# Mutations in a minibinder for a GRF-type domain-containing protein

The target was a GRF-type domain-containing protein from Poaceae.

Target sequence: MAFSSSSTSSQVSWSSERGARKSPIPYRVPPLAYEPGVLCHCREKAALWISWSDANPGRRYLKCFRARDGGCNFIRWYEGPHNAFVQGLLFDLRNEVWNLKRERAELQHAIGDAVMQLNEQKKVMQ

Starting binder: VSERNRRLFLRVARRAGIDVEPDSPAADALFARFMEFYQESPHDGPDQTEEEEVAEMAIDFRAFLQ

All structures and outcomes described here were predicted by a model, and none was measured experimentally.

## The binder's central loop and flanking helices

The Q39N/D60L mutant underperformed the starting binder, the initial baseline, in silico. Binder Gln39, in helix 2, had only grazed the target, while Asp60, in helix 3, had formed salt bridges with target Arg18 and Arg21. Leucine cannot pair with these charges, a possible cause, but the mutant could not be placed reliably.

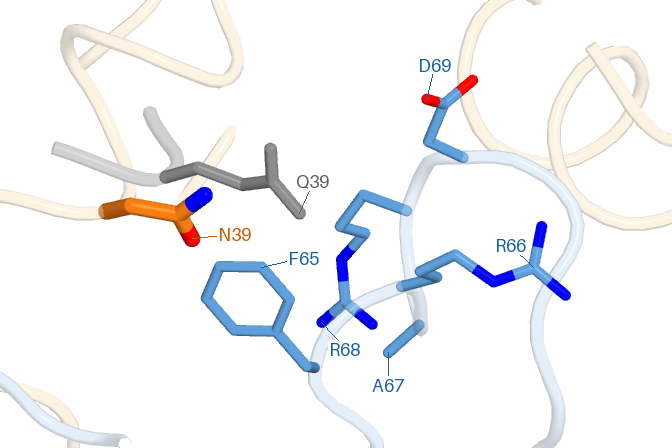
Q39N near target Phe65, Arg68 and Asp69, with the old side chain gray, the new one orange and target residues blue. Each close-up shows one of several predicted models, with close polar atoms joined by dashes; the description keeps to bonds found in a majority of the models.

F9E with G45V was expected to reduce affinity. Binder Phe9, in helix 1, and Gly45, in the central loop, had made little contact with the target, so lost contacts did not explain why the binding mode became uncertain.

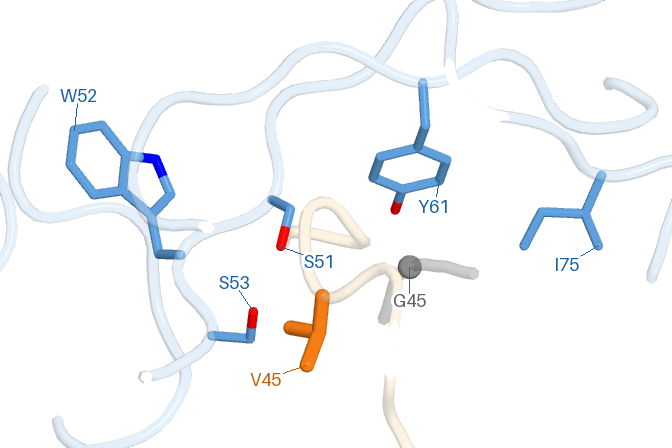
G45V laid onto the baseline pose, near target Ser51, Tyr61 and Ile75.

Combining S41R and P46M in the central loop gave a mutant that underperformed in silico. Binder Ser41 had hydrogen-bonded to target Arg18, and Pro46 had rested against target Tyr61, Ile75, Arg76 and Trp77. No dependable complex emerged, and either longer side chain could have been responsible.

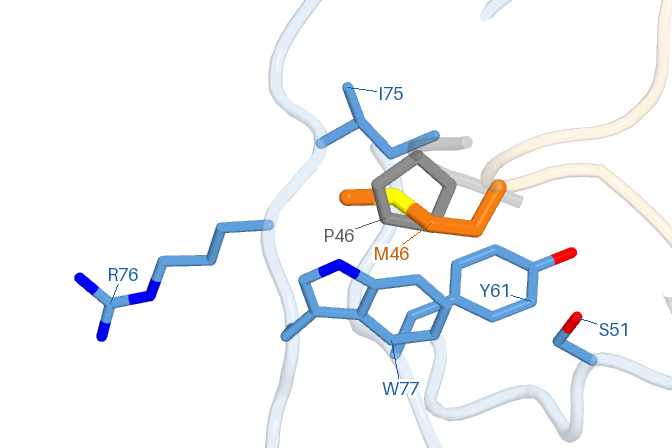
P46M beside target Tyr61, Ile75, Arg76 and Trp77.

For Q39R/D47T, the prediction was reduced affinity. Binder Gln39 had been peripheral, but Asp47, in the loop, had hydrogen-bonded to target Ser53 and Asn56 and lain against Trp77. Threonine may have been a poor substitute for the carboxylate, although the model settled on no pose that could show this.

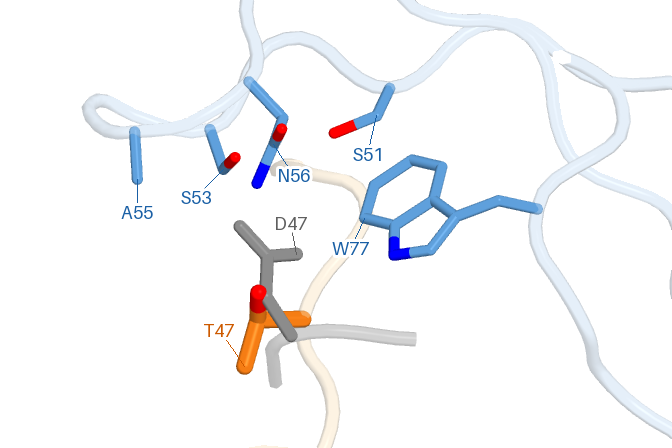
D47T laid onto the baseline pose, near target Ser53, Asn56 and Trp77.

The loop mutant H43W/G45I underperformed in silico, leaving the starting binder as the baseline. Binder His43 and Gly45 had both brushed target Tyr61. The added bulk may have crowded the loop or changed its shape, but the placement was too uncertain to tell.

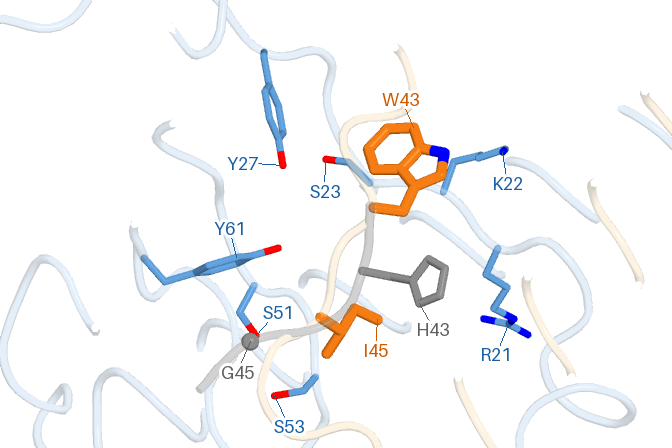
H43W and G45I near target Arg21, Tyr27, Ser51 and Tyr61.

## Around target Arg68

M35K with D44Q outperformed the baseline in silico, and both mutations were carried forward. In helix 2, binder Met35 had leaned on target Arg68 and Asp69, whereas Lys35 made no stable contact. In the loop, Asp44 had formed salt bridges with target Lys63 and Arg68 and a backbone hydrogen bond to Tyr61; Gln44 instead bonded to Lys63 through its backbone.

The pose shifted, and binder Glu53 lost its salt bridge to target Arg68. That arginine now hydrogen-bonded to the backbone of binder Tyr38, Ser41 and Pro42. This arrangement may have outweighed the lost charge pairs, though neither mutation could be credited alone.

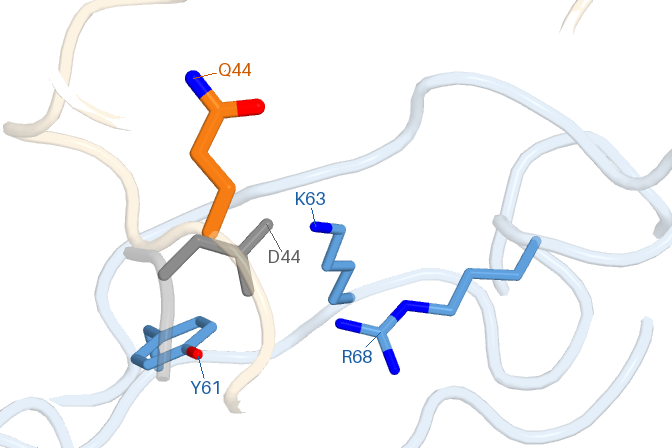
D44Q beside target Tyr61, Lys63 and Arg68.

On this baseline, Y38P was expected to reduce affinity. Binder Tyr38, in helix 2, had lain against target Arg68 and bonded to it through the backbone, while Pro38 scarcely reached it. The pose moved, and the backbone bonds from binder Ser41 and Pro42 also disappeared, suggesting that Tyr38 helped organize this site.

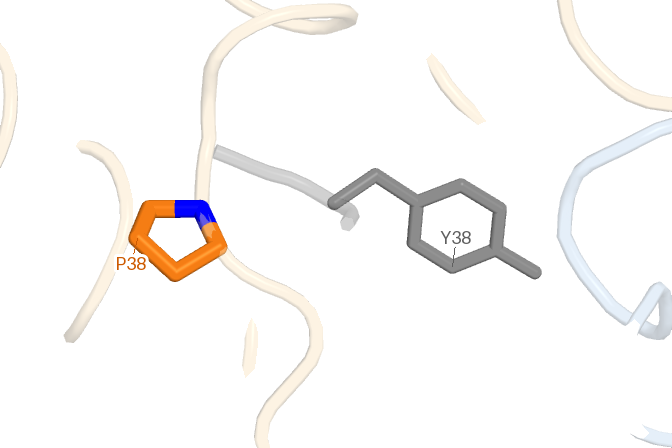
Y38P with the old binder laid onto the new pose, and no target residue close enough to draw.

## The loop along the target's strands

Q39F/P46L underperformed by a wide margin in silico and had no credible pose. Binder Gln39 had only skimmed target Arg68, whereas Pro46 had nestled against target Tyr61, Ile75 and Trp77. Leucine is also hydrophobic, but lacks the ring that may have fixed the loop's shape.

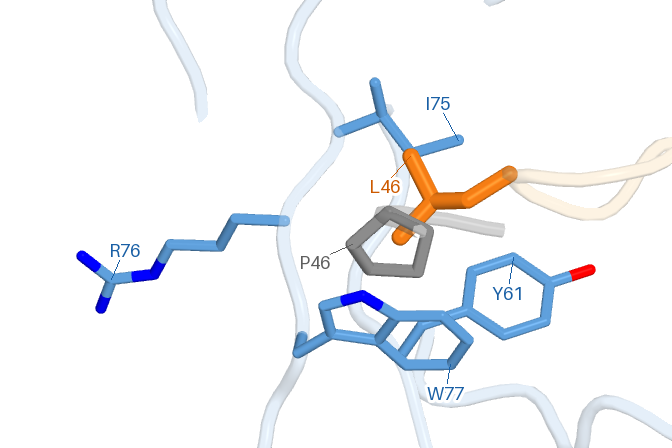
P46L beside target Tyr61, Ile75, Arg76 and Trp77.

D47E paired with Q66I was expected to reduce affinity sharply, and the complex was poorly defined. Binder Gln66, at the C-terminus, had hardly met the target. Glutamate kept the charge of binder Asp47, so its extra length may have misaligned the hydrogen bonds to target Ser53 and Asn56.

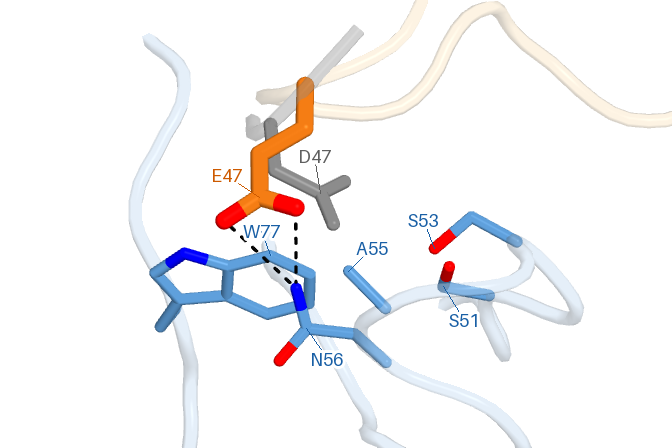
D47E near target Ser53, Asn56 and Trp77.

At the same positions, D47S/Q66E greatly underperformed in silico, again without a reliable placement. Serine is shorter than aspartate and uncharged. Together with the threonine and glutamate results, this suggested that binder position 47 needed both the reach and the chemistry of aspartate, although it was never mutated alone.

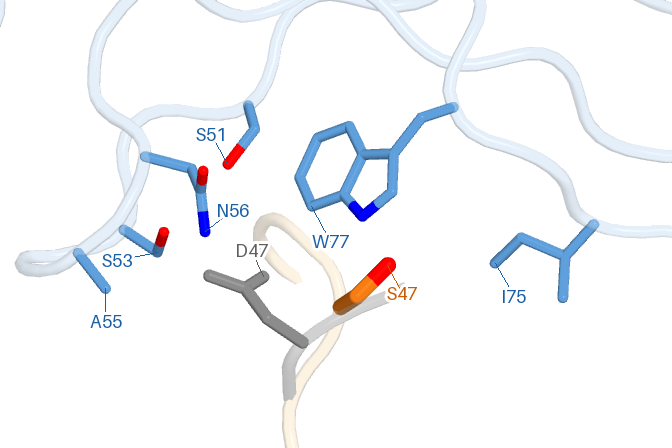
D47S laid onto the baseline pose, near target Ser53, Asn56 and Trp77.

S41M performed about as well as the baseline in silico and was not kept. Binder Ser41 had bonded to target Arg68 through both side chain and backbone. In a different pose, Met41 retained the backbone bond and lay against target Pro24, perhaps offsetting the loss of the hydroxyl.

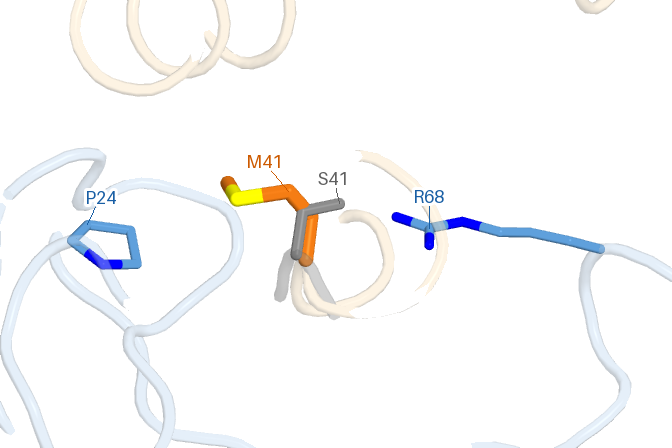
S41M with the old binder laid onto the new pose, near target Pro24 and Arg68.

P46F alone was expected to reduce affinity greatly. With phenylalanine replacing the binder proline that had fitted against target Tyr61, Ile75 and Trp77, the model found no convincing complex. Hydrophobicity was apparently not enough, and proline's compactness or backbone constraint probably mattered.

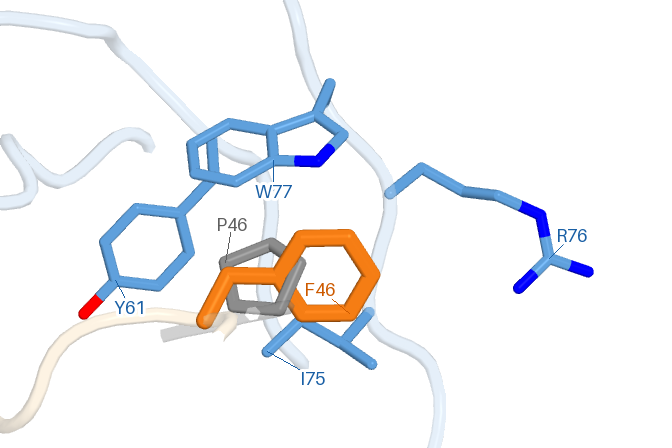
P46F beside target Tyr61, Ile75, Arg76 and Trp77.

The H43P mutant outperformed by a large margin in silico and became the baseline. Binder His43 had contacted target Trp49 and Arg68; Pro43 sat against Trp49 and Lys63 and kept the backbone hydrogen bond to target Tyr61. As the pose shifted, binder Pro42 also met target Trp49, Glu53 regained its salt bridge to target Arg68, and Glu56 reached target Trp98. Consecutive prolines may have stiffened the loop in a shape suited to the Trp49 ring.

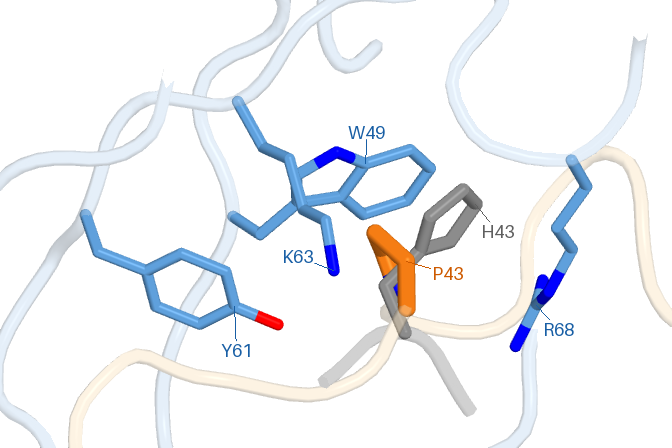
H43P among target Trp49, Tyr61, Lys63 and Arg68.

## The target helix and the neighboring loop contacts

F37I with Q66S left expected affinity essentially unchanged, and neither mutation was retained. In helix 2, binder Phe37 had made no lasting contact, and Ile37 only grazed target Lys22. At the C-terminus, Gln66 had lain against target Gln108, while Ser66 hydrogen-bonded to it, apparently an even exchange.

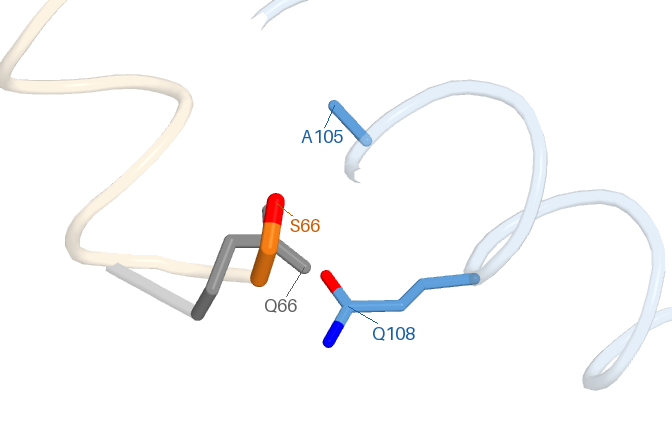
Q66S near target Ala105 and Gln108.

A large drop in affinity was expected for I59S. Binder Ile59, in helix 3, had pressed against target Trp98 and Lys101, but the small, polar serine held no contact. The pose shifted, and binder Glu56, Asp60 and Arg62 lost their respective contacts with target Trp98, Lys101 and Ala105. The isoleucine therefore seemed to be a hydrophobic anchor between the helices.

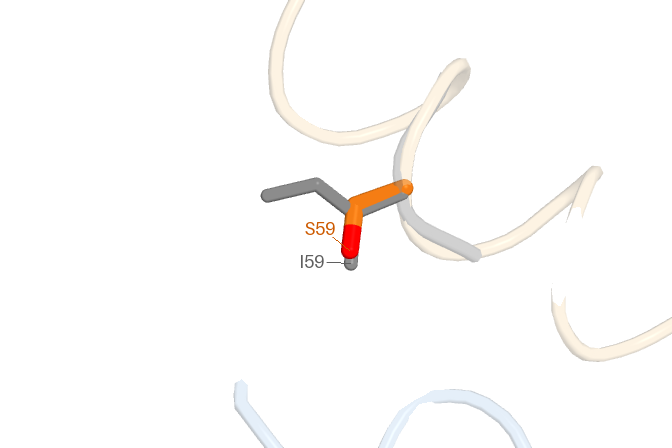
I59S with the old binder laid onto the new pose, and no target residue near enough to draw.

In the loop, P43Y markedly underperformed in silico. Binder Tyr43 still touched target Trp49 and Lys63 and added Arg68, but lacked the proline's backbone bond to target Tyr61. In the shifted pose, binder Pro42 left target Trp49 and Gln44 lost its backbone bond to target Lys63. Loop geometry appeared to matter more than added aromatic surface.

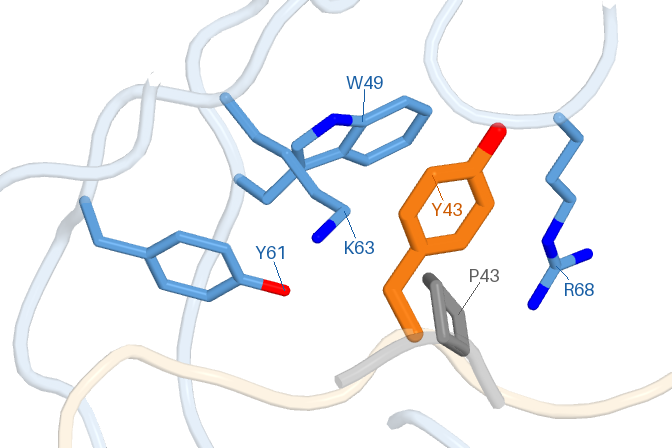
P43Y with the old binder laid onto the new pose, near target Trp49, Tyr61, Lys63 and Arg68.

The S41F mutation was expected to reduce affinity. Binder Phe41 kept the serine's backbone bond to target Arg68 and added contact with target Lys22, while binder Ala63 lost touch with target Lys101. These changes did not clearly explain the result, though a rigid ring may have been harder to accommodate than flexible methionine.

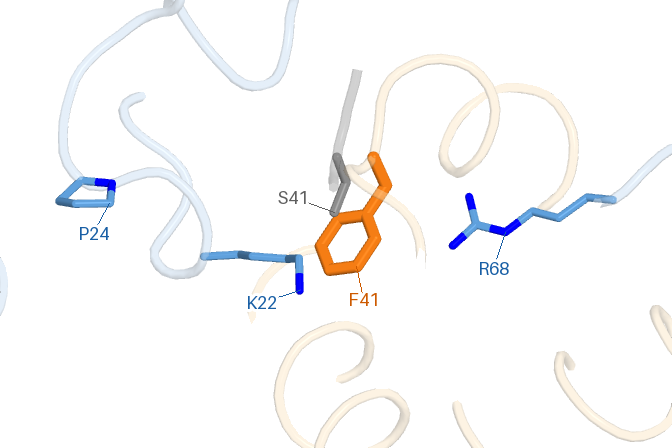
S41F near target Lys22, Pro24 and Arg68.

E40D/P46Q underperformed severely in silico, with no trustworthy pose. Binder Glu40, at the end of helix 2, had been marginal to the interface. The likelier cause was the flexible, polar glutamine replacing binder Pro46 against target Tyr61, Ile75 and Trp77, consistent with the other mutants at that position.

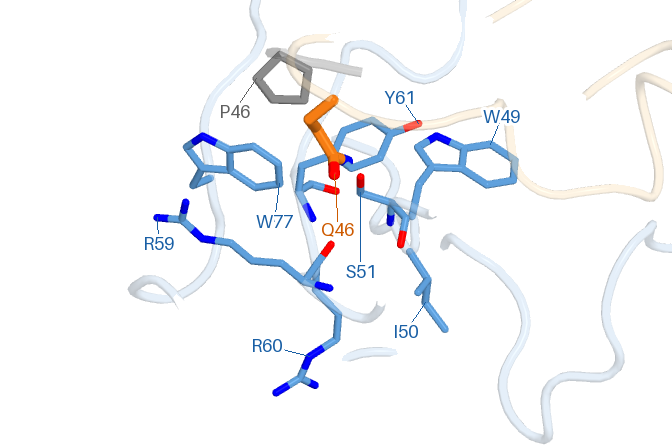
P46Q laid onto the baseline pose, near target Trp49, Ser51, Tyr61 and Trp77.

Q39P together with D60E was expected to enhance affinity, and both mutations were kept. Binder Pro39, like the glutamine before it, only brushed target Trp49. Binder Asp60 had contacted target Pro24 and formed a salt bridge with Lys101; the longer Glu60 kept that bridge and hydrogen-bonded to target Trp98. The pose shifted, with binder Tyr38 gaining a side-chain bond to target Arg68 and Asn5 losing its bond to that residue's backbone. Glutamate's reach may have helped, but so might a proline-induced change near the end of helix 2.

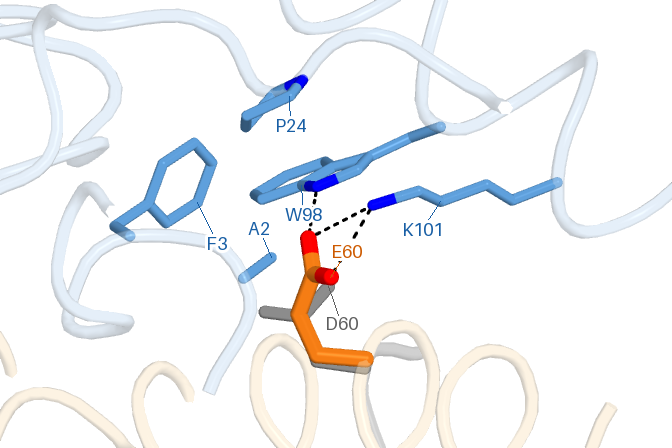
D60E near target Pro24, Trp98 and Lys101.

## The assembled interface

The best design carried M35K, Q39P, H43P, D44Q and D60E. It far outperformed the starting binder in silico, and its interface was predicted with confidence.

Final binder: VSERNRRLFLRVARRAGIDVEPDSPAADALFARFKEFYPESPPQGPDQTEEEEVAEMAIEFRAFLQ

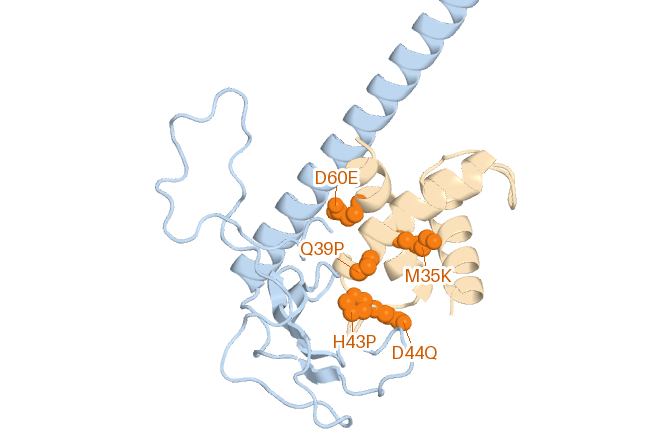
The whole final complex, with the target pale blue, the binder pale orange and side chains that differ from the start as orange spheres.

The predictions favored a compact, proline-rich binder loop along the target's strands. Binder Pro42 and Pro43 covered target Trp49, the backbone at positions 43 and 44 bonded to target Tyr61 and Lys63, and Pro46 fitted against target Tyr61, Ile75 and Trp77. Aspartate appeared preferable at binder position 47, facing target Ser53 and Asn56. Target Arg68 was held by the binder's Tyr38, the backbone at positions 41 and 42, and the acidic Glu53.

Against the target helix, the predictions favored hydrophobic Ile59 on the binder, meeting target Trp98 and Arg102, and an acidic residue at position 60 to pair with target Lys101. They argued against proline at binder position 38, bulky aromatics at 41, 43 or 46, and a small polar residue at 59. With less certainty, because the mutations came in pairs, they also discouraged replacing binder Gly45 or Asp47.